Researcher: The target is a MerR family transcriptional regulator from Calditrichota, possibly a single domain of it: MKGQFFMDEIVRVTMNIDQAELLKVREVCELLSISPHTLRYWEKEFEGYLNPYRSKGGHRLYDDHNIRKLLEIRFLLKEELYSINGAKNRLNISARNR

The starting antibody Fv, numbered sequentially along each chain, is: VH: QVQLQESGPGLVKPSETLSLTCTVSGGSIKFSLYLWGWIRQPPGKGLEWIGSIHYTGTTFYNPSLKSRVTISVDTSKNQFSLKMNSMTAADTAVYYCARALAYPDPRNPNSVLYYFDYWGQGTLVTVSS VL: QSALTQPPSVSGAPGQRVAISCTGSSADIGRGNNVHWYQQLPRTAPKLLIYGSSSRASGVPDRFSGSQSGTSASLVITGLQPEDEADYFCQSIDYSAEALVFGTGTKVTVL

The two are predicted to dock like this:
Amino acid sequence: MKGQFFMDEIVRVTMNIDQAELLKVREVCELLSISPHTLRYWEKEFEGYLNPYRSKGGHRLYDDHNIRKLLEIRFLLKEELYSINGAKNRLNISARNR
Amino acid sequence: QVQLQESGPGLVKPSETLSLTCTVSGGSIKFSLYLWGWIRQPPGKGLEWIGSIHYTGTTFYNPSLKSRVTISVDTSKNQFSLKMNSMTAADTAVYYCARALAYPDPRNPNSVLYYFDYWGQGTLVTVSS
Amino acid sequence: QSALTQPPSVSGAPGQRVAISCTGSSADIGRGNNVHWYQQLPRTAPKLLIYGSSSRASGVPDRFSGSQSGTSASLVITGLQPEDEADYFCQSIDYSAEALVFGTGTKVTVL
């Protein structure tokens, strides 16, 4: 299909690259349009699914894999109106290619 | 807080090259999910996407403009730039730089989201003899 | 010419509902591609309003809503306020043209 290359190239360049910088909490909150309190709440509720890095000073840092998971969580909670438990179930089911 | 600011000349003679730079502050240009775009708007008219660049240097151009457009990035200065050759009166417009967020659609893996969440103020470029 | 089609203008009294259509083709909206919406107040840059067809950007009131069906998308403003007077642009991807495309723009007038 014409345009498959265009979409594939967008996806390819937006994948994690070795020299990409990590986002800080403020940058993540701006990108997701959520509060730091909400971000911290989601990290607690989705512990094990979200795995942010820690700097030497203890600050949370986010790579593109964690951001994609956060975008997915936001979609389920804010747009599809899942409960926290509903979203956890959906994320586990989605990994089974259903 | 991330901010984008366009800089460059506001007046360009016909047939000459437009050169604009966008300076990004309050955040790094080097994140894999960002694309950095140029969009223009002729006075009183709609928006036209010119092209976008990833911090790695990969570019996406509007095919209608591709033959005369070059977008580049300088990650050490946290900047990206637009050059547009062979300017005419029809190219008179406000030129915006903007940050895009691009990622696969969680509902539909055969689709992507690609939208501009931060815009510069814009700079008017007039092409006049 | 590869623009998404919007009505040039719509109007309503304060408190009323207005709807703005964004009509594309099978190469863009008709493929289920997401539609995004931007508000442009006079003499300012566009501002993201709706992304992913129906999700509101930060700080956008819930009187703004978006939807998509077939080859069209719609932005609805309920409870119209004087500050909603602006130009509104939709945007999607045209995979056939391999380009991002904006709508032709709609001026909303509050009477």

Modeller: All the structures and binding effects we discuss are computed predictions, not measurements.

Researcher: What happens in the first trial, heavy F31T + L101N?

Modeller: The pair is predicted to impair binding, so the starting design remains our reference, the best so far. Heavy Phe31 packs against target Leu23, Asp63, Asp64 and Ile67, and heavy Leu101 against target Leu31. Neither polar replacement keeps a steady contact, and backbone hydrogen bonds from heavy Gly26 and Lys30 disappear. Lost hydrophobic packing is a likely cause, though either substitution could be responsible.

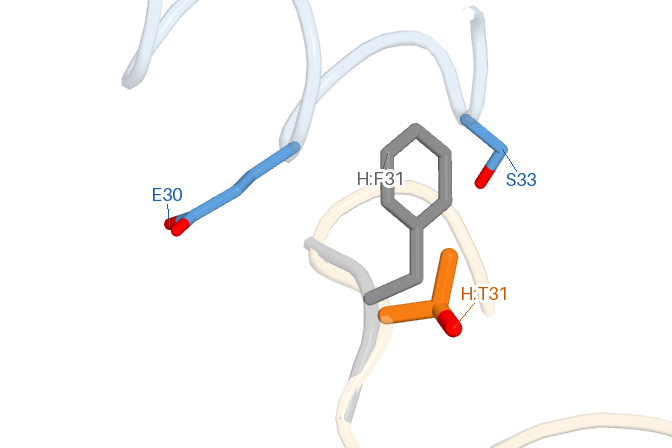
Heavy F31T near target Glu30 and Ser33, with the old binder laid onto the new pose, the old side chain gray, the new one orange and target residues blue. Dashes in these pictures mark polar contacts in a single prediction; the text counts only contacts that most of the models share.

Researcher: What about reversing a charge with heavy R107D?

Modeller: It is predicted to bind more weakly and is dropped. Heavy Arg107 lies against target Phe75 and forms a salt bridge with Glu80. Aspartate reaches target Tyr82 and Arg90 instead, but puts a negative charge beside Glu80. That repulsion and the lost arginine contacts probably outweigh the gains.

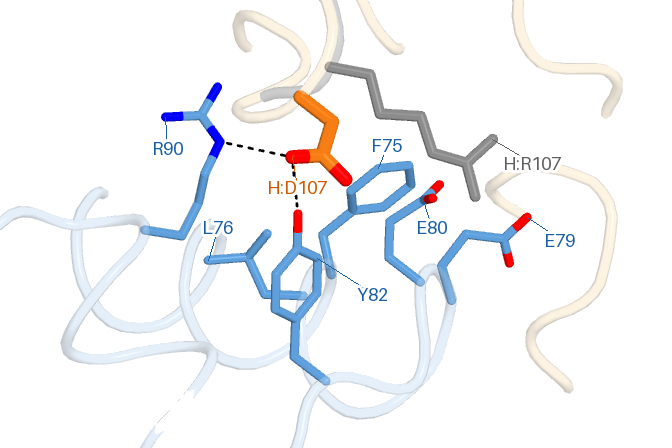
Heavy R107D with target Phe75, Glu79, Glu80, Tyr82 and Arg90.

Researcher: And heavy A102H + light E98L?

Modeller: This is predicted to impair binding, and the reference stands. Heavy His102 packs on target Ile10, which alanine only grazes, while light Leu98 trades glutamate's contacts with target Gly3 and Phe6 for Phe5. Heavy Gly26 and His54 lose hydrogen bonds, so the new packing may come at the expense of the fit elsewhere.

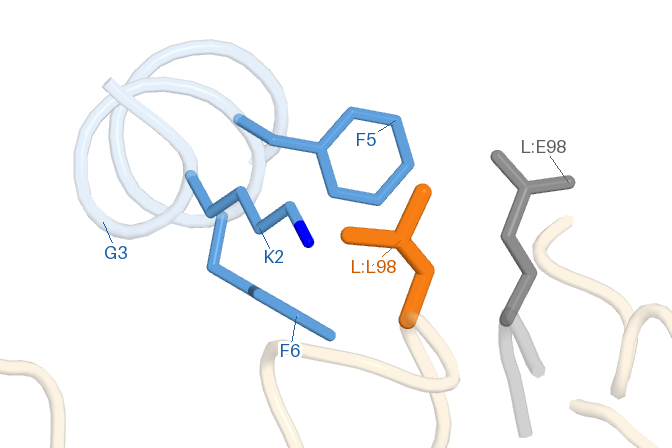
Light E98L with target Lys2, Gly3, Phe5 and Phe6.

Researcher: How does light A99F fare?

Modeller: Predicted binding is essentially unchanged, so alanine stays. Both side chains merely brush target Phe6. Despite small gains elsewhere, the ring finds no real packing of its own.

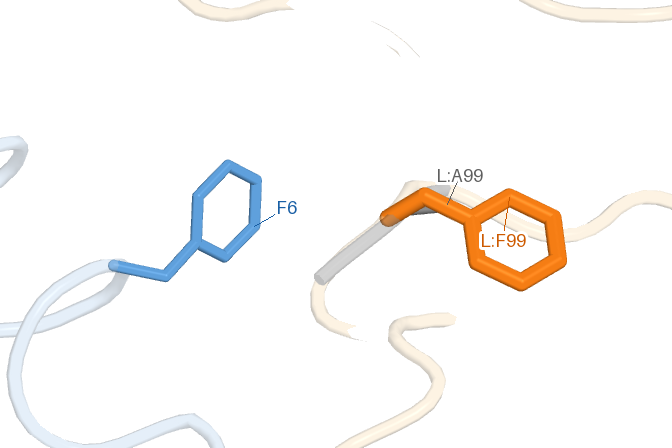
Light A99F beside target Phe6.

Researcher: What does heavy Y114F + light E98S do?

Modeller: It is predicted to bind much more tightly and becomes the reference. Heavy Phe114, in CDR-H3, keeps tyrosine's packing on target Ile10 without the hydroxyl. Light Ser98, in CDR-L3, still touches target Phe6 and adds a hydrogen bond to the Lys2 backbone, while heavy Asn110 gains one to target Gln4. Shedding a hydroxyl near a hydrophobic surface could help, as could replacing a charge with a small polar group; the trial cannot separate them.

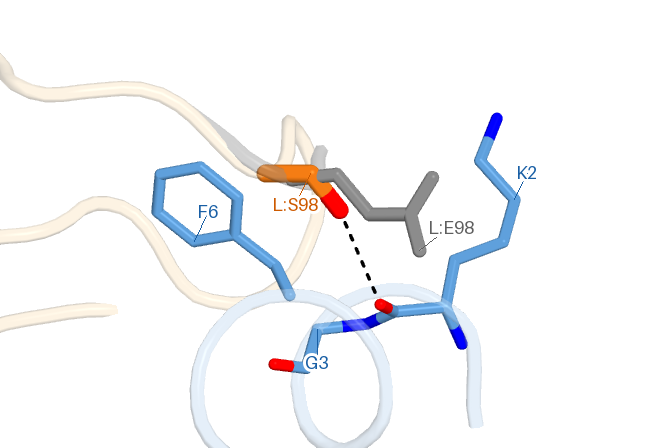
Light E98S with target Lys2, Gly3 and Phe6.

Researcher: From there, what about heavy L35F?

Modeller: This is predicted to improve binding and is carried forward. Heavy Leu35, in CDR-H1, hardly reaches target Ile10 and Val13, whereas phenylalanine packs against both and against Thr14. The ring seems to fill spare room along this helix, enough to offset losses that include light Ser98's new hydrogen bond.

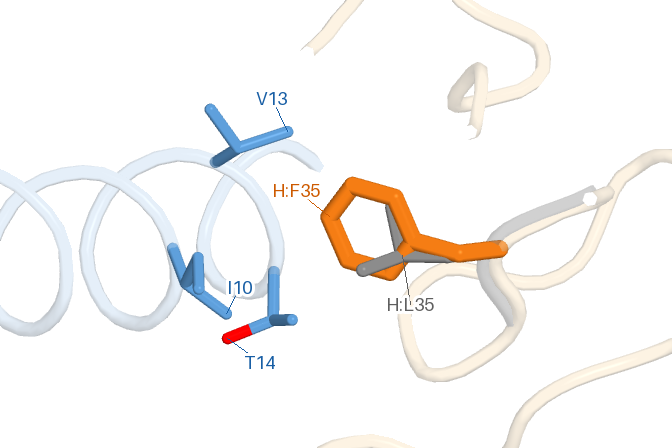
Heavy L35F with target Ile10, Val13 and Thr14.

Researcher: And heavy Y55V, in CDR-H2?

Modeller: Valine is predicted to impair binding severely, so we keep tyrosine. Heavy Tyr55 packs on target Ala20 and hydrogen-bonds to the backbone of Asp18 and Ala20. Valine, short and without a polar side chain, makes no lasting contact. Heavy Lys30 also loses contacts with this target loop, suggesting that the tyrosine steadies its neighbours.

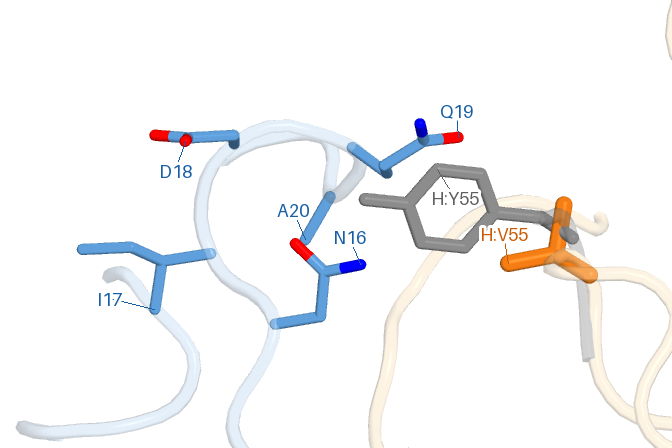
Heavy Y55V with the target loop from Asn16 to Ala20.

Researcher: What comes of heavy R107L + light S98K?

Modeller: The design is predicted to bind far more weakly and is set aside. Heavy Leu107 packs on target Phe75, Leu76 and Tyr82, but forfeits arginine's salt bridges to Glu79 and Glu80. Light Lys98 touches target Phe6 just as serine does. Together with the aspartate trial, this suggests a preference for positive charge at heavy 107, although the lysine may share the blame.

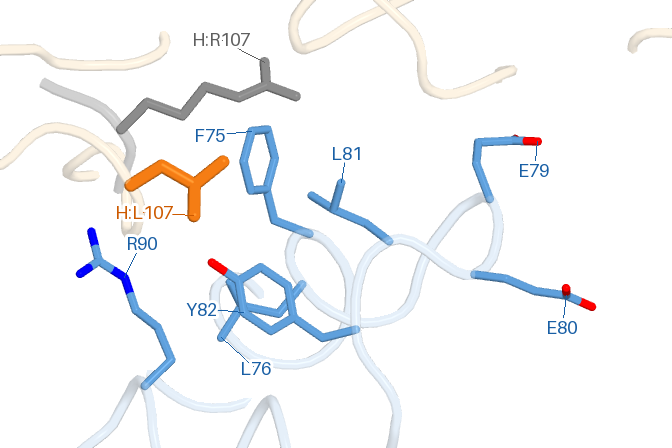
Heavy R107L with target Phe75, Leu76, Glu79, Glu80 and Tyr82.

Researcher: How about heavy Y34V?

Modeller: It is predicted to impair binding sharply, leaving the reference in place. Heavy Tyr34 rests on target Leu31, which valine scarcely reaches, and heavy Phe35 loses its contact with target Thr14. The position appears to need more reach than valine has.

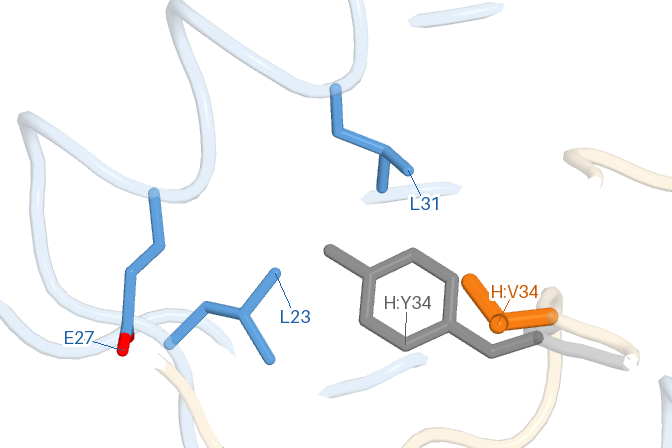
Heavy Y34V with target Leu23, Glu27 and Leu31.

Researcher: And heavy Y34F + light A99R?

Modeller: This pair is predicted to bind more tightly and is the new reference. Heavy Phe34 keeps target Leu31 and adds Leu23, a hydrophobic pairing that suits a ring without a hydroxyl. Light Arg99, like alanine, only skims target Phe6, though neighbouring light Ser98 regains its hydrogen bond to target Lys2. The direct contacts point to Phe34, but neither substitution is tested alone.

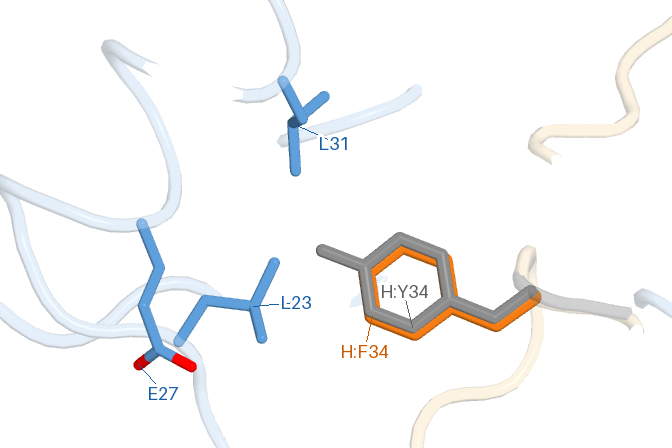
Heavy Y34F with target Leu23, Glu27 and Leu31.

Researcher: What does heavy H54F give?

Modeller: It is predicted to bind much more weakly, and histidine is retained. Heavy His54 packs on target Val13; phenylalanine touches Thr14 as well. However, heavy Ser32 loses its hydrogen bond to that threonine's backbone, and heavy Leu33 loses its packing there. The larger ring may crowd CDR-H1 out of position.

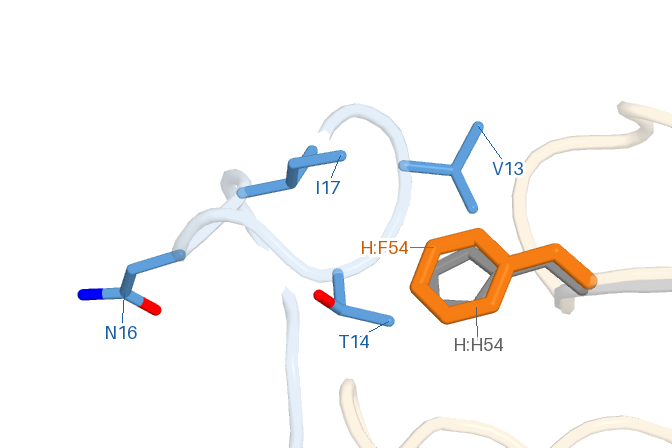
Heavy H54F with target Val13, Thr14, Asn16 and Ile17.

Researcher: What about light A57S, in CDR-L2?

Modeller: It makes no appreciable difference to predicted binding and is not kept. Alanine and serine both sit at the fringe of target Ser33, and the added hydroxyl finds no target partner.

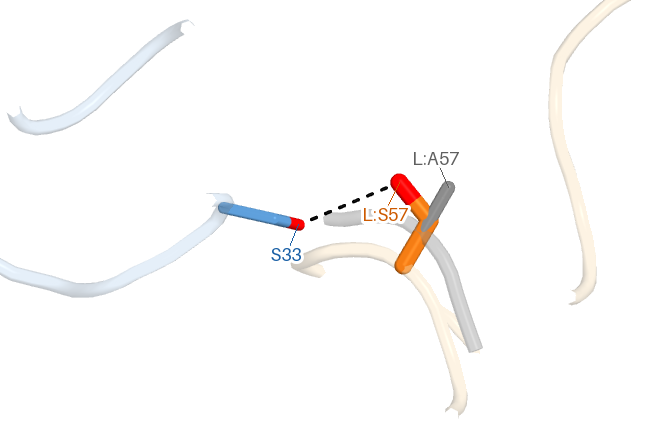
Light A57S beside target Ser33.

Researcher: How does heavy L33F + light R31A turn out?

Modeller: The combination is predicted to impair binding greatly, so the reference holds. Heavy Leu33 fits among target Thr14, Ile67 and Arg68. Phenylalanine also reaches Leu71, but heavy Ser32 switches its hydrogen bond from target Thr14 to Asn16, and heavy Gly26 and Phe35 lose contacts. Light Ala31 gives up arginine's hydrogen bond to target Gln4. Either the disturbed CDR-H1 or that missing bond could matter.

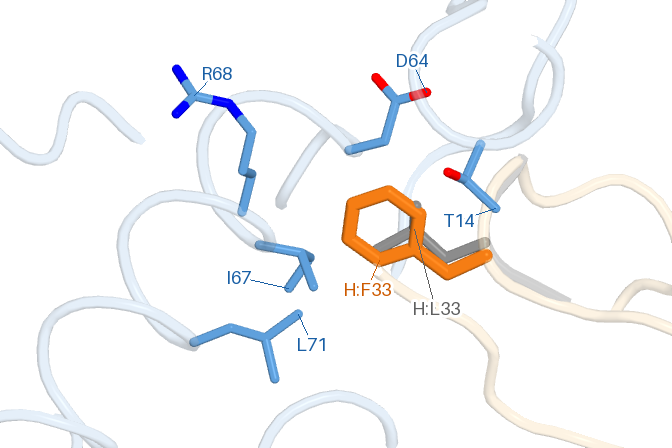
Heavy L33F with target Thr14, Asp64, Ile67, Arg68 and Leu71.

Researcher: And light A57Y?

Modeller: Predicted binding stays about level, and alanine remains. Even tyrosine makes only glancing contact with target Ser33, so this position seems too peripheral for size to matter.

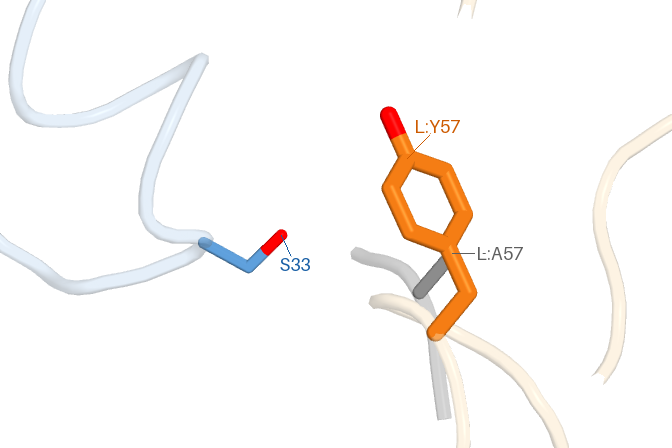
Light A57Y beside target Ser33.

Researcher: What happens with heavy L33F + N110G?

Modeller: This is predicted to bind far more weakly and is discarded. Heavy Gly110 preserves asparagine's backbone hydrogen bond to target Gln4. Heavy Phe33 again reaches target Leu71, with the same rearrangement around Thr14. Seeing this with different partner substitutions suggests that the ring is too bulky here, although L33F is never isolated.

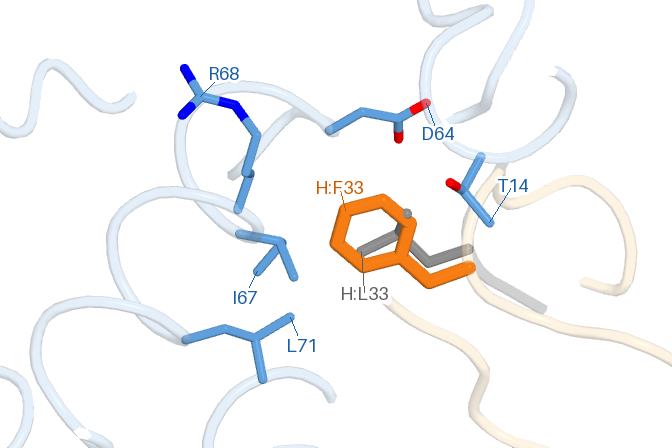
Heavy L33F among target Thr14, Asp64, Ile67, Arg68 and Leu71.

Researcher: What about heavy F31K + light A57L?

Modeller: They are predicted to impair binding substantially, and neither is kept. Heavy Lys31 forms a salt bridge with target Asp64 and a hydrogen bond to the Glu21 backbone, but abandons phenylalanine's packing, including that on Leu23 and Ile67. Light Leu57 stays at the margin of target Ser33. Since other substitutions there are neutral, losing Phe31 is the likelier cause, consistent with the threonine trial.

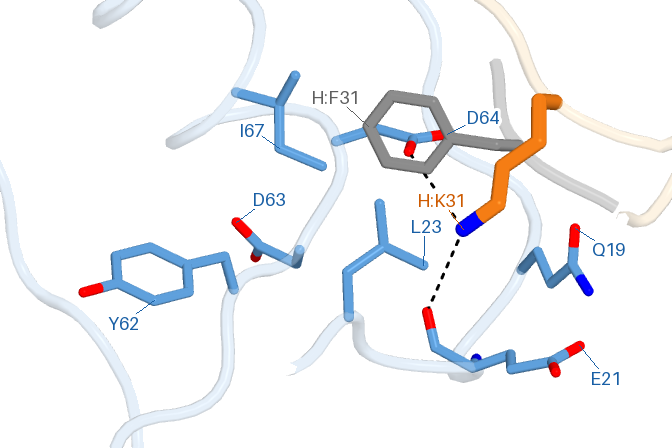
Heavy F31K with target Glu21, Leu23, Asp63, Asp64 and Ile67.

Researcher: And heavy L33W + H54M?

Modeller: This is predicted to bind much more weakly, and the reference is unchanged. Heavy Leu33 normally packs on target Thr14, Ile67 and Arg68, and heavy His54 on target Val13. The variant has no reliable modelled placement, so its contacts cannot explain the result. Crowding by tryptophan would fit the phenylalanine trials, but that is conjecture.

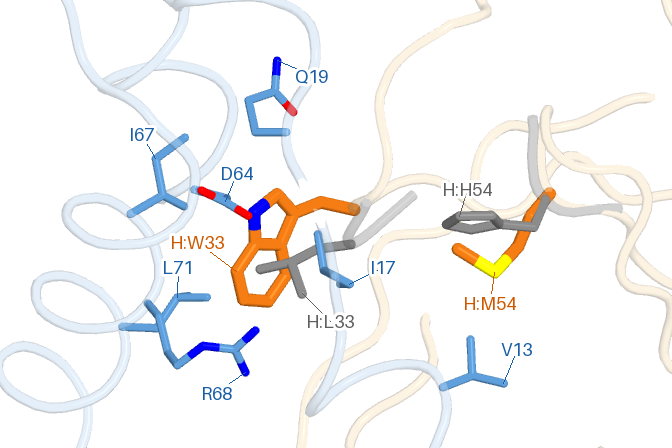
Heavy L33W + H54M with target Val13, Ile17, Asp64, Ile67, Arg68 and Leu71.

Researcher: Which design comes out best overall?

Modeller: The one carrying heavy Y34F + L35F + Y114F and light E98S + A99R. It is predicted to bind much more tightly than the starting design, with a confidently modelled interface. Its sequence is: VH: QVQLQESGPGLVKPSETLSLTCTVSGGSIKFSLFFWGWIRQPPGKGLEWIGSIHYTGTTFYNPSLKSRVTISVDTSKNQFSLKMNSMTAADTAVYYCARALAYPDPRNPNSVLFYFDYWGQGTLVTVSS VL: QSALTQPPSVSGAPGQRVAISCTGSSADIGRGNNVHWYQQLPRTAPKLLIYGSSSRASGVPDRFSGSQSGTSASLVITGLQPEDEADYFCQSIDYSASRLVFGTGTKVTVL

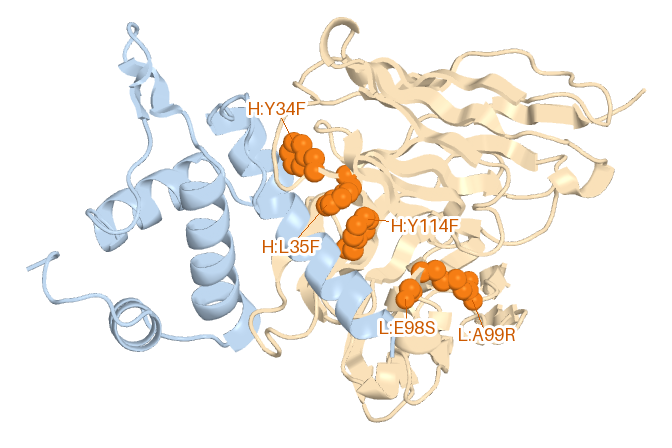
The final complex, with the target pale blue, the binder pale orange and side chains that differ from the start shown as orange spheres.

Researcher: So what does this target want from a binder?

Modeller: The predictions favor hydrophobic packing secured by specific polar contacts. CDR-H1 supplies much of the packing: heavy Phe31 against target Leu23 and Ile67, heavy Phe34 against target Leu23 and Leu31, and heavy Phe35 against target Ile10, Val13 and Thr14. Heavy Phe60, which is never varied, and Phe114 cover more of that same helix.

For polar contacts, they favor heavy Tyr55 reaching the backbone of the target loop around Asp18 and Ala20, and a positive heavy Arg107 facing target Glu79 and Glu80. Small, polar light Ser98 appears to suit the target's N-terminus, though its benefit is seen only alongside Phe114. Light 57 and 99 make little direct contact and look tolerant.

The predictions argue against replacing the aromatic residues at heavy 31, 34 and 55 with short or charged ones, removing the positive charge at heavy 107, or enlarging heavy Leu33 and His54. Extra bulk is favored where there seems to be room, as at heavy 35, and disfavored where it disturbs the neighbouring contacts around target Thr14.